The binder covers a stretch of β-strands and bordering loops on a DUF6916 domain-containing protein, a surface where nonpolar side chains lie among polar and charged groups. All structures and binding effects described here are computed predictions, not experimental findings.

Target sequence: MTQEENEMKTIADLKHDDFSVLIGETFDIGPHQAKLAKVELGPETPDEFRQQFSLTFDCPEGFAGDHNTYALSHEKIGTHAVFMSKVMGSGNKPSLQIIFG

The starting design, a 63-residue minibinder: GSAEEAMELLVKNIDELAKKGRPWAVQKSIEQVEHILEEYKNDPTYEKAKAKYDEAIQRLQNQ

Backbone model:
């Protein structure tokens, strides 16, 4: 094994800008693939804190998953364990959301 | 899964964010979970899920 401990250290070093440039691209979320649709940025924070943000993905057709921790992967960000929620958006269209602290 | 099972996971995530001192993420997650709980209003385990949610909110308010 493996760099399991490095993958478990989370994505604390990733910033909203690392994802904003990837809007429209496909990520792996566990065994599923989903397109990043939106990055939402929290309020400005004191200099010593990273701004918090969330990601919204279009829910792929046939998505069978539920709220859980998944491996989020993209070649430009690597692989990170994230908690993902399935939420009904406007128009009863589901989306997948990941909220970064 | 059931409303109760989903809420257990959702609350655990909120608790982890709160432990890290991430107030916007906590508030955003609470708002998200309130919407998710409403989606489960007809689930047979809804009342158990709502109880788990209410207990979690009370814990967070008692800091």
């Amino acid at each position: 094994m493996t760099q399991e401990e490095n993958e478990m250290k989370t994505i604390a070093d990733l910033k909203h800008d690392d994802f904003s440039v990837l809007i429209g691209e496909t990520f792996d979320i566990g065994p599923h693939q989903a397109k990043l649709a939106k990055v939402e940025l929290g309020p400005e924070t004191p200099d010593e804190f990273r701004q918090q943000f969330s990601l919204t993905f279009d829910c792929p057709e046939g998505f069978a998953g539920d709220h859980n921790t998944y491996a989020l992967s993209h070649e430009k960000i690597g692989t990170h364990a994230v908690f993902m929620s399935k939420v009904m958006g406007s128009g009863n269209k589901p989306s997948l959301q990941i909220i970064f602290g | 899964g059931s409303a109760e099972e989903a809420m257990e996971l959702l609350v655990k995530n909120i608790d982890e964010l709160a432990k890290k001192g991430r107030p916007w993420a906590v508030q955003k997650s609470i708002e998200q979970v309130e919407h998710i709980l409403e989606e489960y209003k007809n689930d047979p385990t809804y009342e158990k899920a709502k109880a788990k949610y209410d207990e979690a909110i009370q814990r967070l308010q008692n800091q």

Two binder helices face the target. Each mutant is compared with the parent sequence, meaning the best design so far, and its substitutions carry forward only if predicted binding improves.

Carrying Trp24 to Tyr and Lys28 to Ser, the binder is predicted to be severely impaired relative to the parent sequence. On helix 2, Trp24 lies against the target's Gly42, Pro43, Gln52 and Phe53, while Lys28 forms a salt bridge with target Glu40. The mutant cannot be placed reliably. The smaller ring, the lost charge or both may be responsible.

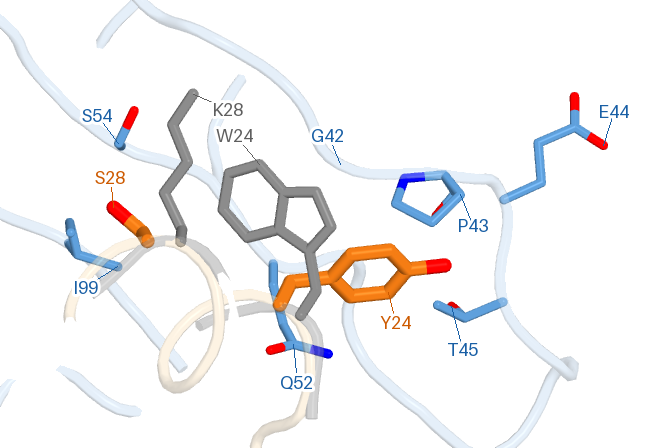
Trp24 to Tyr and Lys28 to Ser, overlaid on the parent pose, with old side chains gray, new ones orange, and target residues including Pro43, Gln52 and Ile99 blue. These views use one predicted model apiece and draw its polar contacts as dashes; the discussion ignores those that don't recur across predictions.

Here's the takeaway for Ala6 to Leu: predicted binding deteriorates. On helix 1, alanine only grazes target His67, whereas leucine rests against both His67 and Phe83. Although contacts also form elsewhere, the binder loses hydrogen bonds to target Asp66 and Gly101, suggesting that the added bulk shifts its seating.

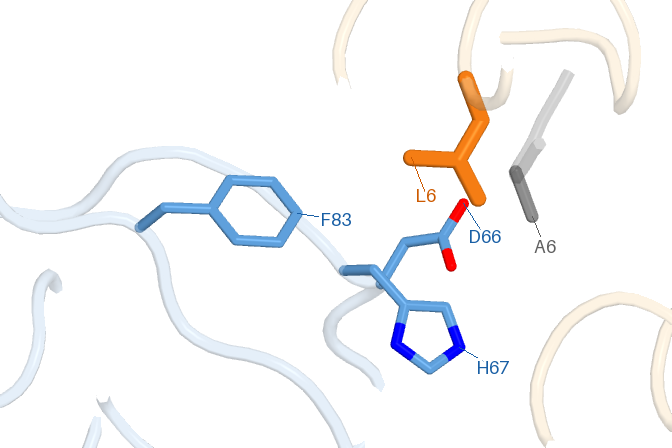
Ala6 to Leu, beside target Asp66, His67 and Phe83.

With Gly1 to Gln in place, the binder is predicted to outbind the parent sequence. The N-terminal glycine offers just a backbone hydrogen bond to target Asp66. Glutamine lies against target Asp66 and His67 and hydrogen-bonds to the His67 backbone, probably securing this end of the binder. This mutant becomes the parent sequence.

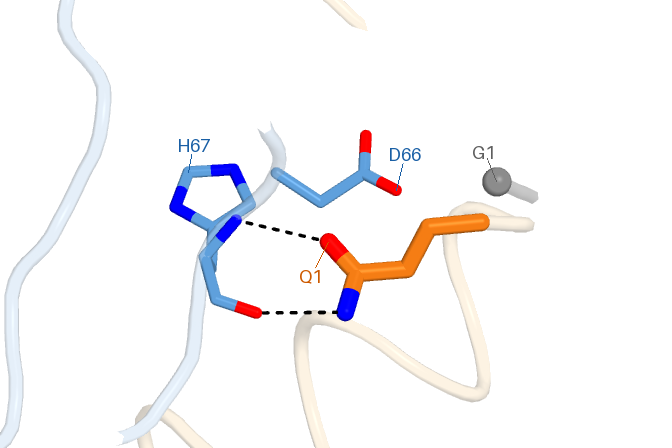
Gly1 to Gln, beside target Asp66 and His67.

Grafting Glu39 to Asp onto the parent sequence loosens its modelled grip. From helix 2, glutamate touches target Met88 and hydrogen-bonds to its backbone. Aspartate keeps the charge but is one methylene shorter and hardly meets Met88, so reach seems to matter.

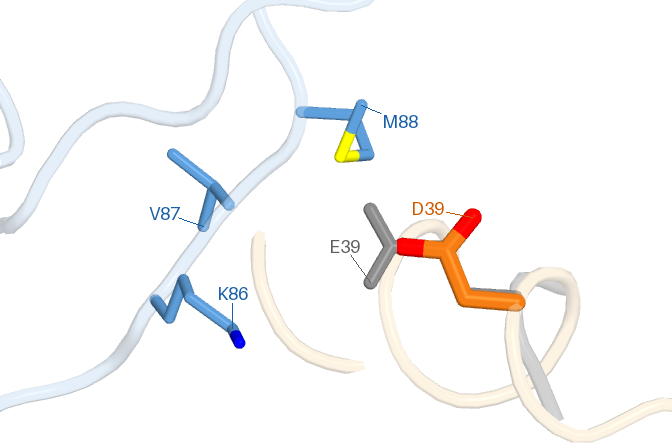
Glu39 to Asp, near target Lys86, Val87 and Met88.

Carrying Ala25 to Thr and Ile36 to Met, both on helix 2, the binder is greatly impaired in predicted binding. In the parent sequence, the Ala25 backbone hydrogen-bonds to target Gln52, and Ile36 meets target His67 and Val87. No dependable bound arrangement emerges for the mutant. Either branched threonine or longer methionine could crowd the interface.

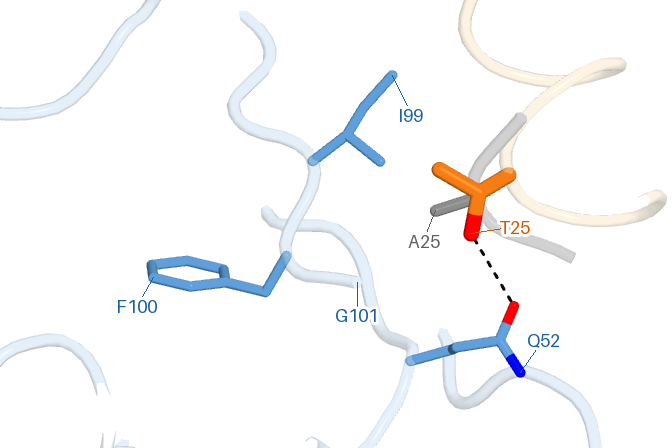
Ala25 to Thr, near target Gln52, Ile99 and Gly101.

The takeaway for Gln1 to Tyr is that computed binding deteriorates sharply. Tyrosine still touches target Asp66 and gains a hydrogen bond to Asn68, but gives up both of glutamine's interactions with His67. Binder Ala6 also leaves that histidine. The rigid ring apparently fits this target loop less well than a flexible amide.

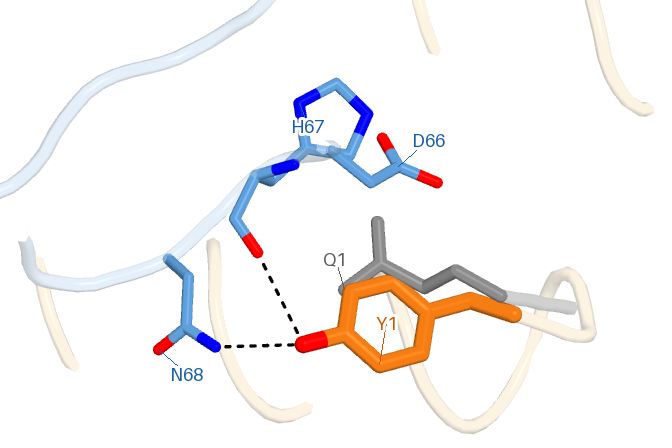
Gln1 to Tyr, beside target Asp66, His67 and Asn68.

With Leu17 to Phe in place, the binder is expected to outbind the parent sequence. Leucine on helix 1 scarcely reaches the target's Ile99 and Gly101, while phenylalanine settles against both. The larger ring plausibly fills nonpolar space, outweighing the loss of binder Arg22's hydrogen bond to target Gly101. Phe17 carries forward.

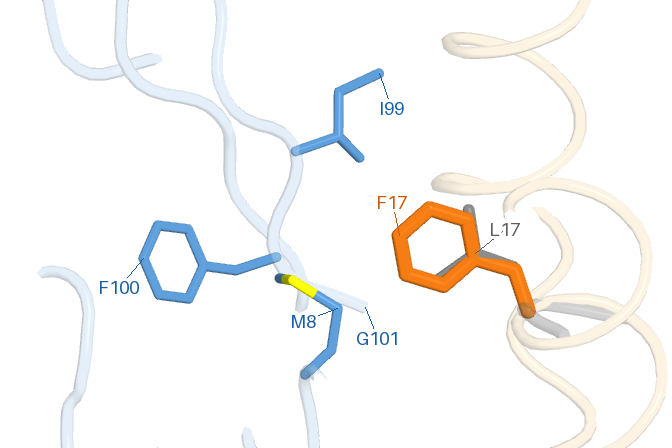
Leu17 to Phe, near target Met8, Ile99 and Gly101.

Grafting Trp24 to Tyr alone onto the parent sequence greatly loosens its predicted grip. Tyrosine retains contact with target Gly42, Pro43 and Gln52, including the backbone hydrogen bond, but loses Glu40, Phe53 and Ser54. A single ring seems unable to span the patch covered by tryptophan's fused pair.

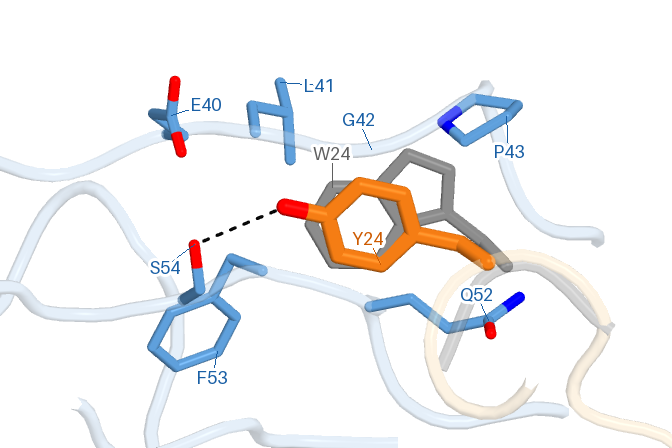
Trp24 to Tyr, among target Glu40, Pro43, Gln52, Phe53 and Ser54.

Carrying Phe17 to Ile and Tyr40 to Ile, the binder is modelled as severely impaired. The substitutions remove one ring from target Ile99 and Gly101 and another, on helix 2, from target His67. Shorter, β-branched isoleucine may replace these flat surfaces poorly, but the mutant's placement is uncertain and the two effects cannot be separated.

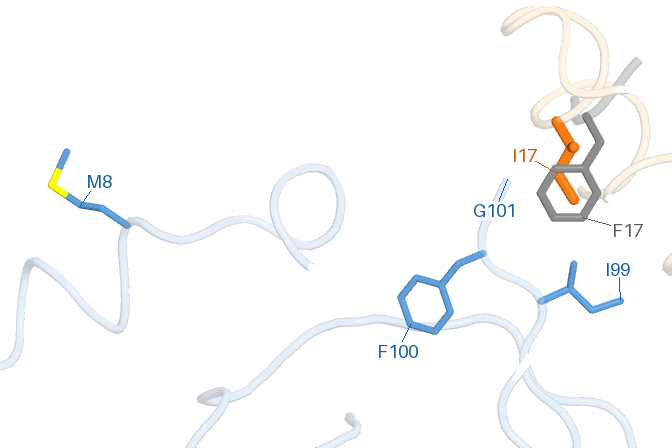
Phe17 to Ile, near target Met8, Ile99 and Gly101.

Here's the takeaway for Val33 to Ala and Ile36 to Ala: predicted binding improves. Position 33 makes no lasting target contact in either form, and position 36 largely withdraws from target His67. Meanwhile, binder Lys28 and Gln32 gain contact with target Ile99, and binder Glu39 hydrogen-bonds to His67. Trimming the pair may let helix 2 settle better, and both alanines join the parent sequence.

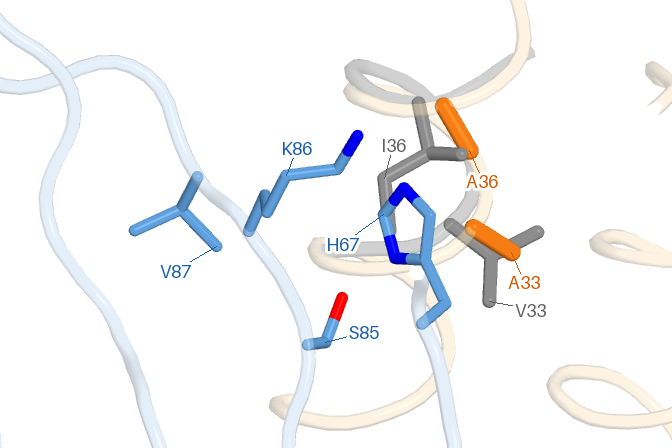
Val33 to Ala and Ile36 to Ala, with target His67, Ser85, Lys86 and Val87.

With Phe17 to Ser and Ala25 to Ser in place, the binder is predicted to underperform the parent sequence. Ser17 abandons the ring's contacts with target Ile99 and Gly101. Ser25 hydrogen-bonds to target Gln52 and the Gly101 backbone, but binder Trp24 loses its own bond to Gln52. The new polar contacts apparently cannot repay these losses.

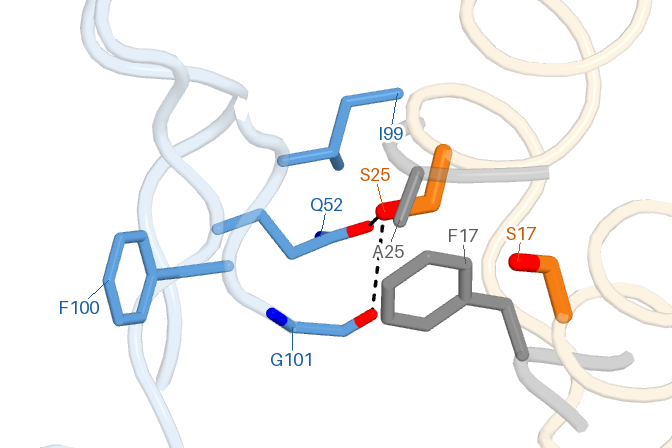
Phe17 to Ser and Ala25 to Ser, near target Gln52, Ile99 and Gly101.

Grafting Asn13 to Arg and His35 to Asp onto the parent sequence leaves its computed grip about the same. On helix 1, arginine preserves contact with target Phe83 and adds a hydrogen bond to the Ile99 backbone. On helix 2, aspartate trades histidine's contact with target Val87 for a bond to the Met88 backbone. Such bonds may merely replace those made with water.

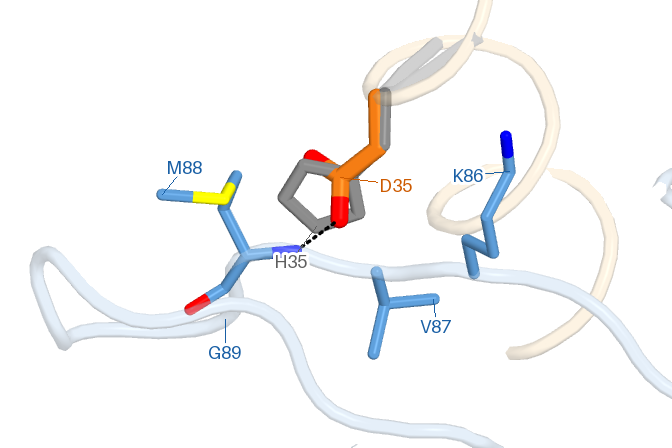
His35 to Asp, beside target Lys86, Val87 and Met88.

Carrying Tyr40 to Ala, the binder is essentially unchanged in predicted binding. The ring's contact with target His67 disappears, as do binder Glu39's hydrogen bond to that residue and its salt bridge with target Lys86. These interactions seem dispensable, which hints that position 17 mattered more in the double isoleucine mutant.

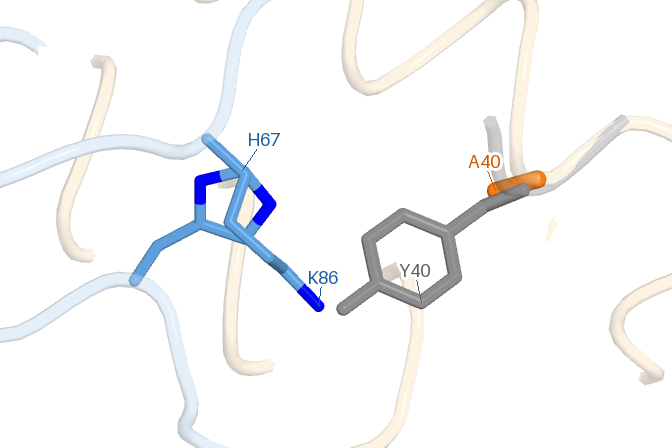
Tyr40 to Ala, near target His67 and Lys86.

For Leu9 to Asn and Gln32 to Gly, the takeaway is that modelled binding holds steady. Leu9 on helix 1 touches target Asn68 and Phe83; asparagine keeps Phe83 and hydrogen-bonds to the His67 backbone. Glycine surrenders glutamine's packing against target Ser85 and Ile99 and its bond to Gln97, but the backbone of binder Lys28 now bonds to Gln97. Gains and losses may cancel.

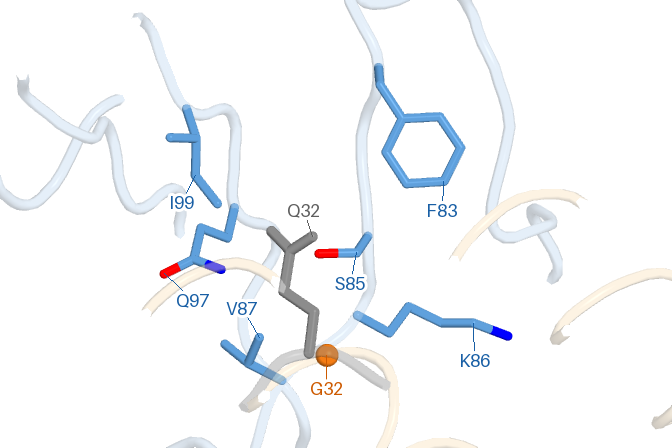
Gln32 to Gly, among target Ser85, Val87, Gln97 and Ile99.

With Arg22 to Pro and Trp24 to His in place, the binder is expected to fall far short of the parent sequence. Arg22, in the loop between the helices, normally lies against target Arg50, Gln52 and Gly101. The mutant has no convincing docked position. Proline may constrain the loop, and histidine is much smaller than tryptophan, but neither effect is isolated.

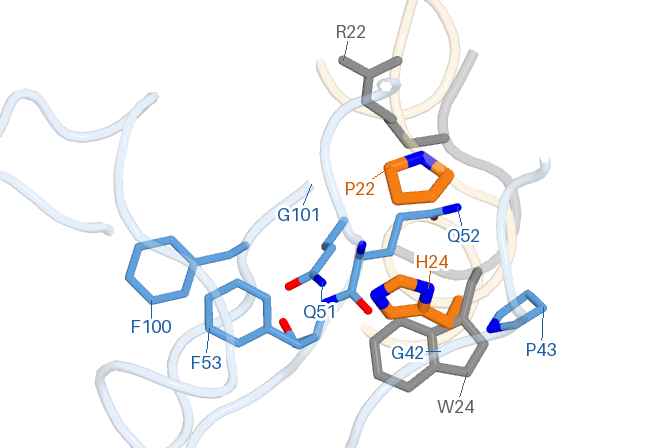
Arg22 to Pro and Trp24 to His, overlaid on the parent pose near target Pro43, Gln52 and Gly101.

Grafting Leu9 to Lys onto the parent sequence drastically loosens its predicted grip. Leucine sits against target Asn68 and Phe83, whereas lysine's contacts cannot be assigned with confidence. Since neutral asparagine is tolerated here alongside Gly32, the likely problem is burying a long, charged side chain.

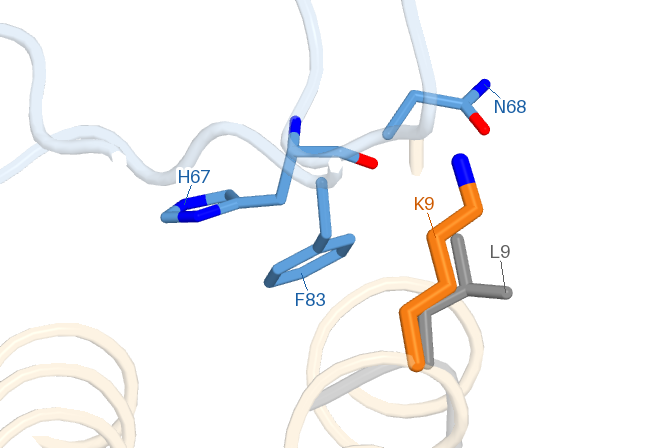
Leu9 to Lys, overlaid on the parent pose beside target His67, Asn68 and Phe83.

Carrying Asn13 to Glu, the binder shows about the same computed binding as the parent sequence. Glutamate leans on target Phe83 just as asparagine and arginine do, suggesting that this contact depends little on charge.

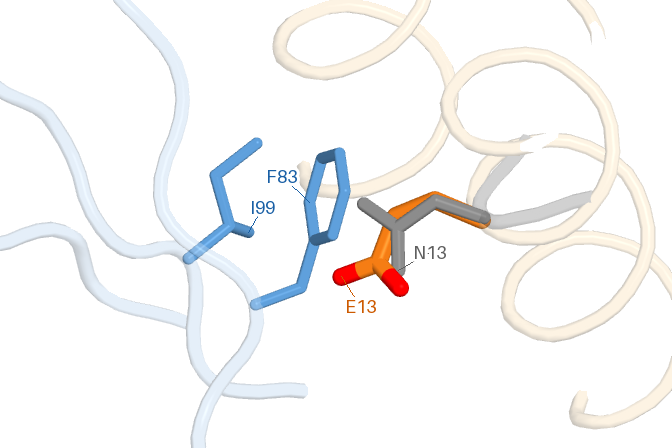
Asn13 to Glu, near target Phe83 and Ile99.

Here's the takeaway for Leu9 to Ile and Lys28 to Leu: predicted binding deteriorates. Isoleucine keeps target Phe83 but loses Asn68, while Leu28 keeps target Ile99 but cannot form the salt bridge with Glu40. Binder Gln1 and Ala6 also lose packing against target His67. Altered shape, lost charge or both could explain the decline.

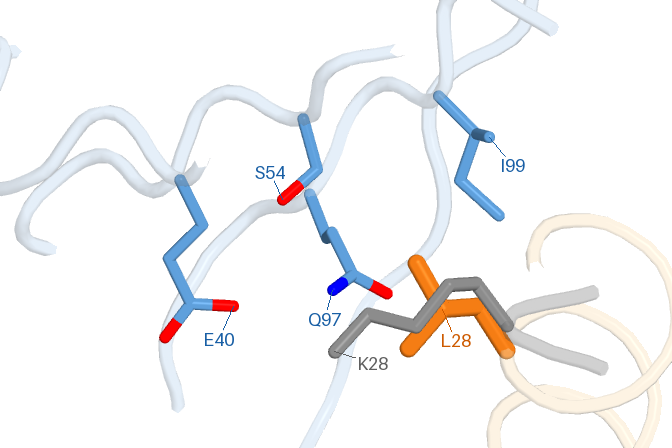
Lys28 to Leu, among target Glu40, Ser54, Gln97 and Ile99.

The best design overall combines Gly1 to Gln, Leu17 to Phe, Val33 to Ala and Ile36 to Ala. It is predicted to bind far better than the starting design, with a confidently modelled interface.

Final sequence: QSAEEAMELLVKNIDEFAKKGRPWAVQKSIEQAEHALEEYKNDPTYEKAKAKYDEAIQRLQNQ

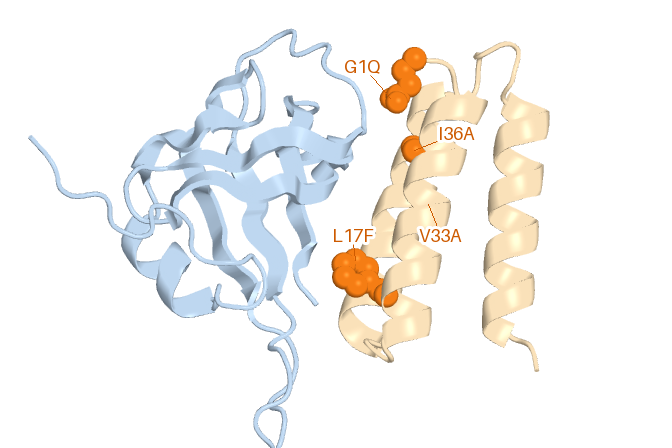
The whole final complex, with the target pale blue, the binder pale orange and side chains that differ from the start as orange spheres.

Against this target, the predictions favor two aromatic anchors on the binder: Trp24 across the target patch around Pro43 and Gln52, and Phe17 against target Ile99 and Gly101. They also favor glutamine at position 1 beside target His67, an uncharged residue such as leucine at 9 against target Phe83, and glutamate over aspartate at 39. Paired substitutions support, less directly, lysine at 28 opposite target Glu40 and alanines at 25, 33 and 36. Binder positions 13 and 40 appear permissive, as may be 32 and 35. The changes to avoid, according to the predictions, are a smaller ring at 24, lysine at 9, tyrosine at 1 and the extra bulk of leucine at 6.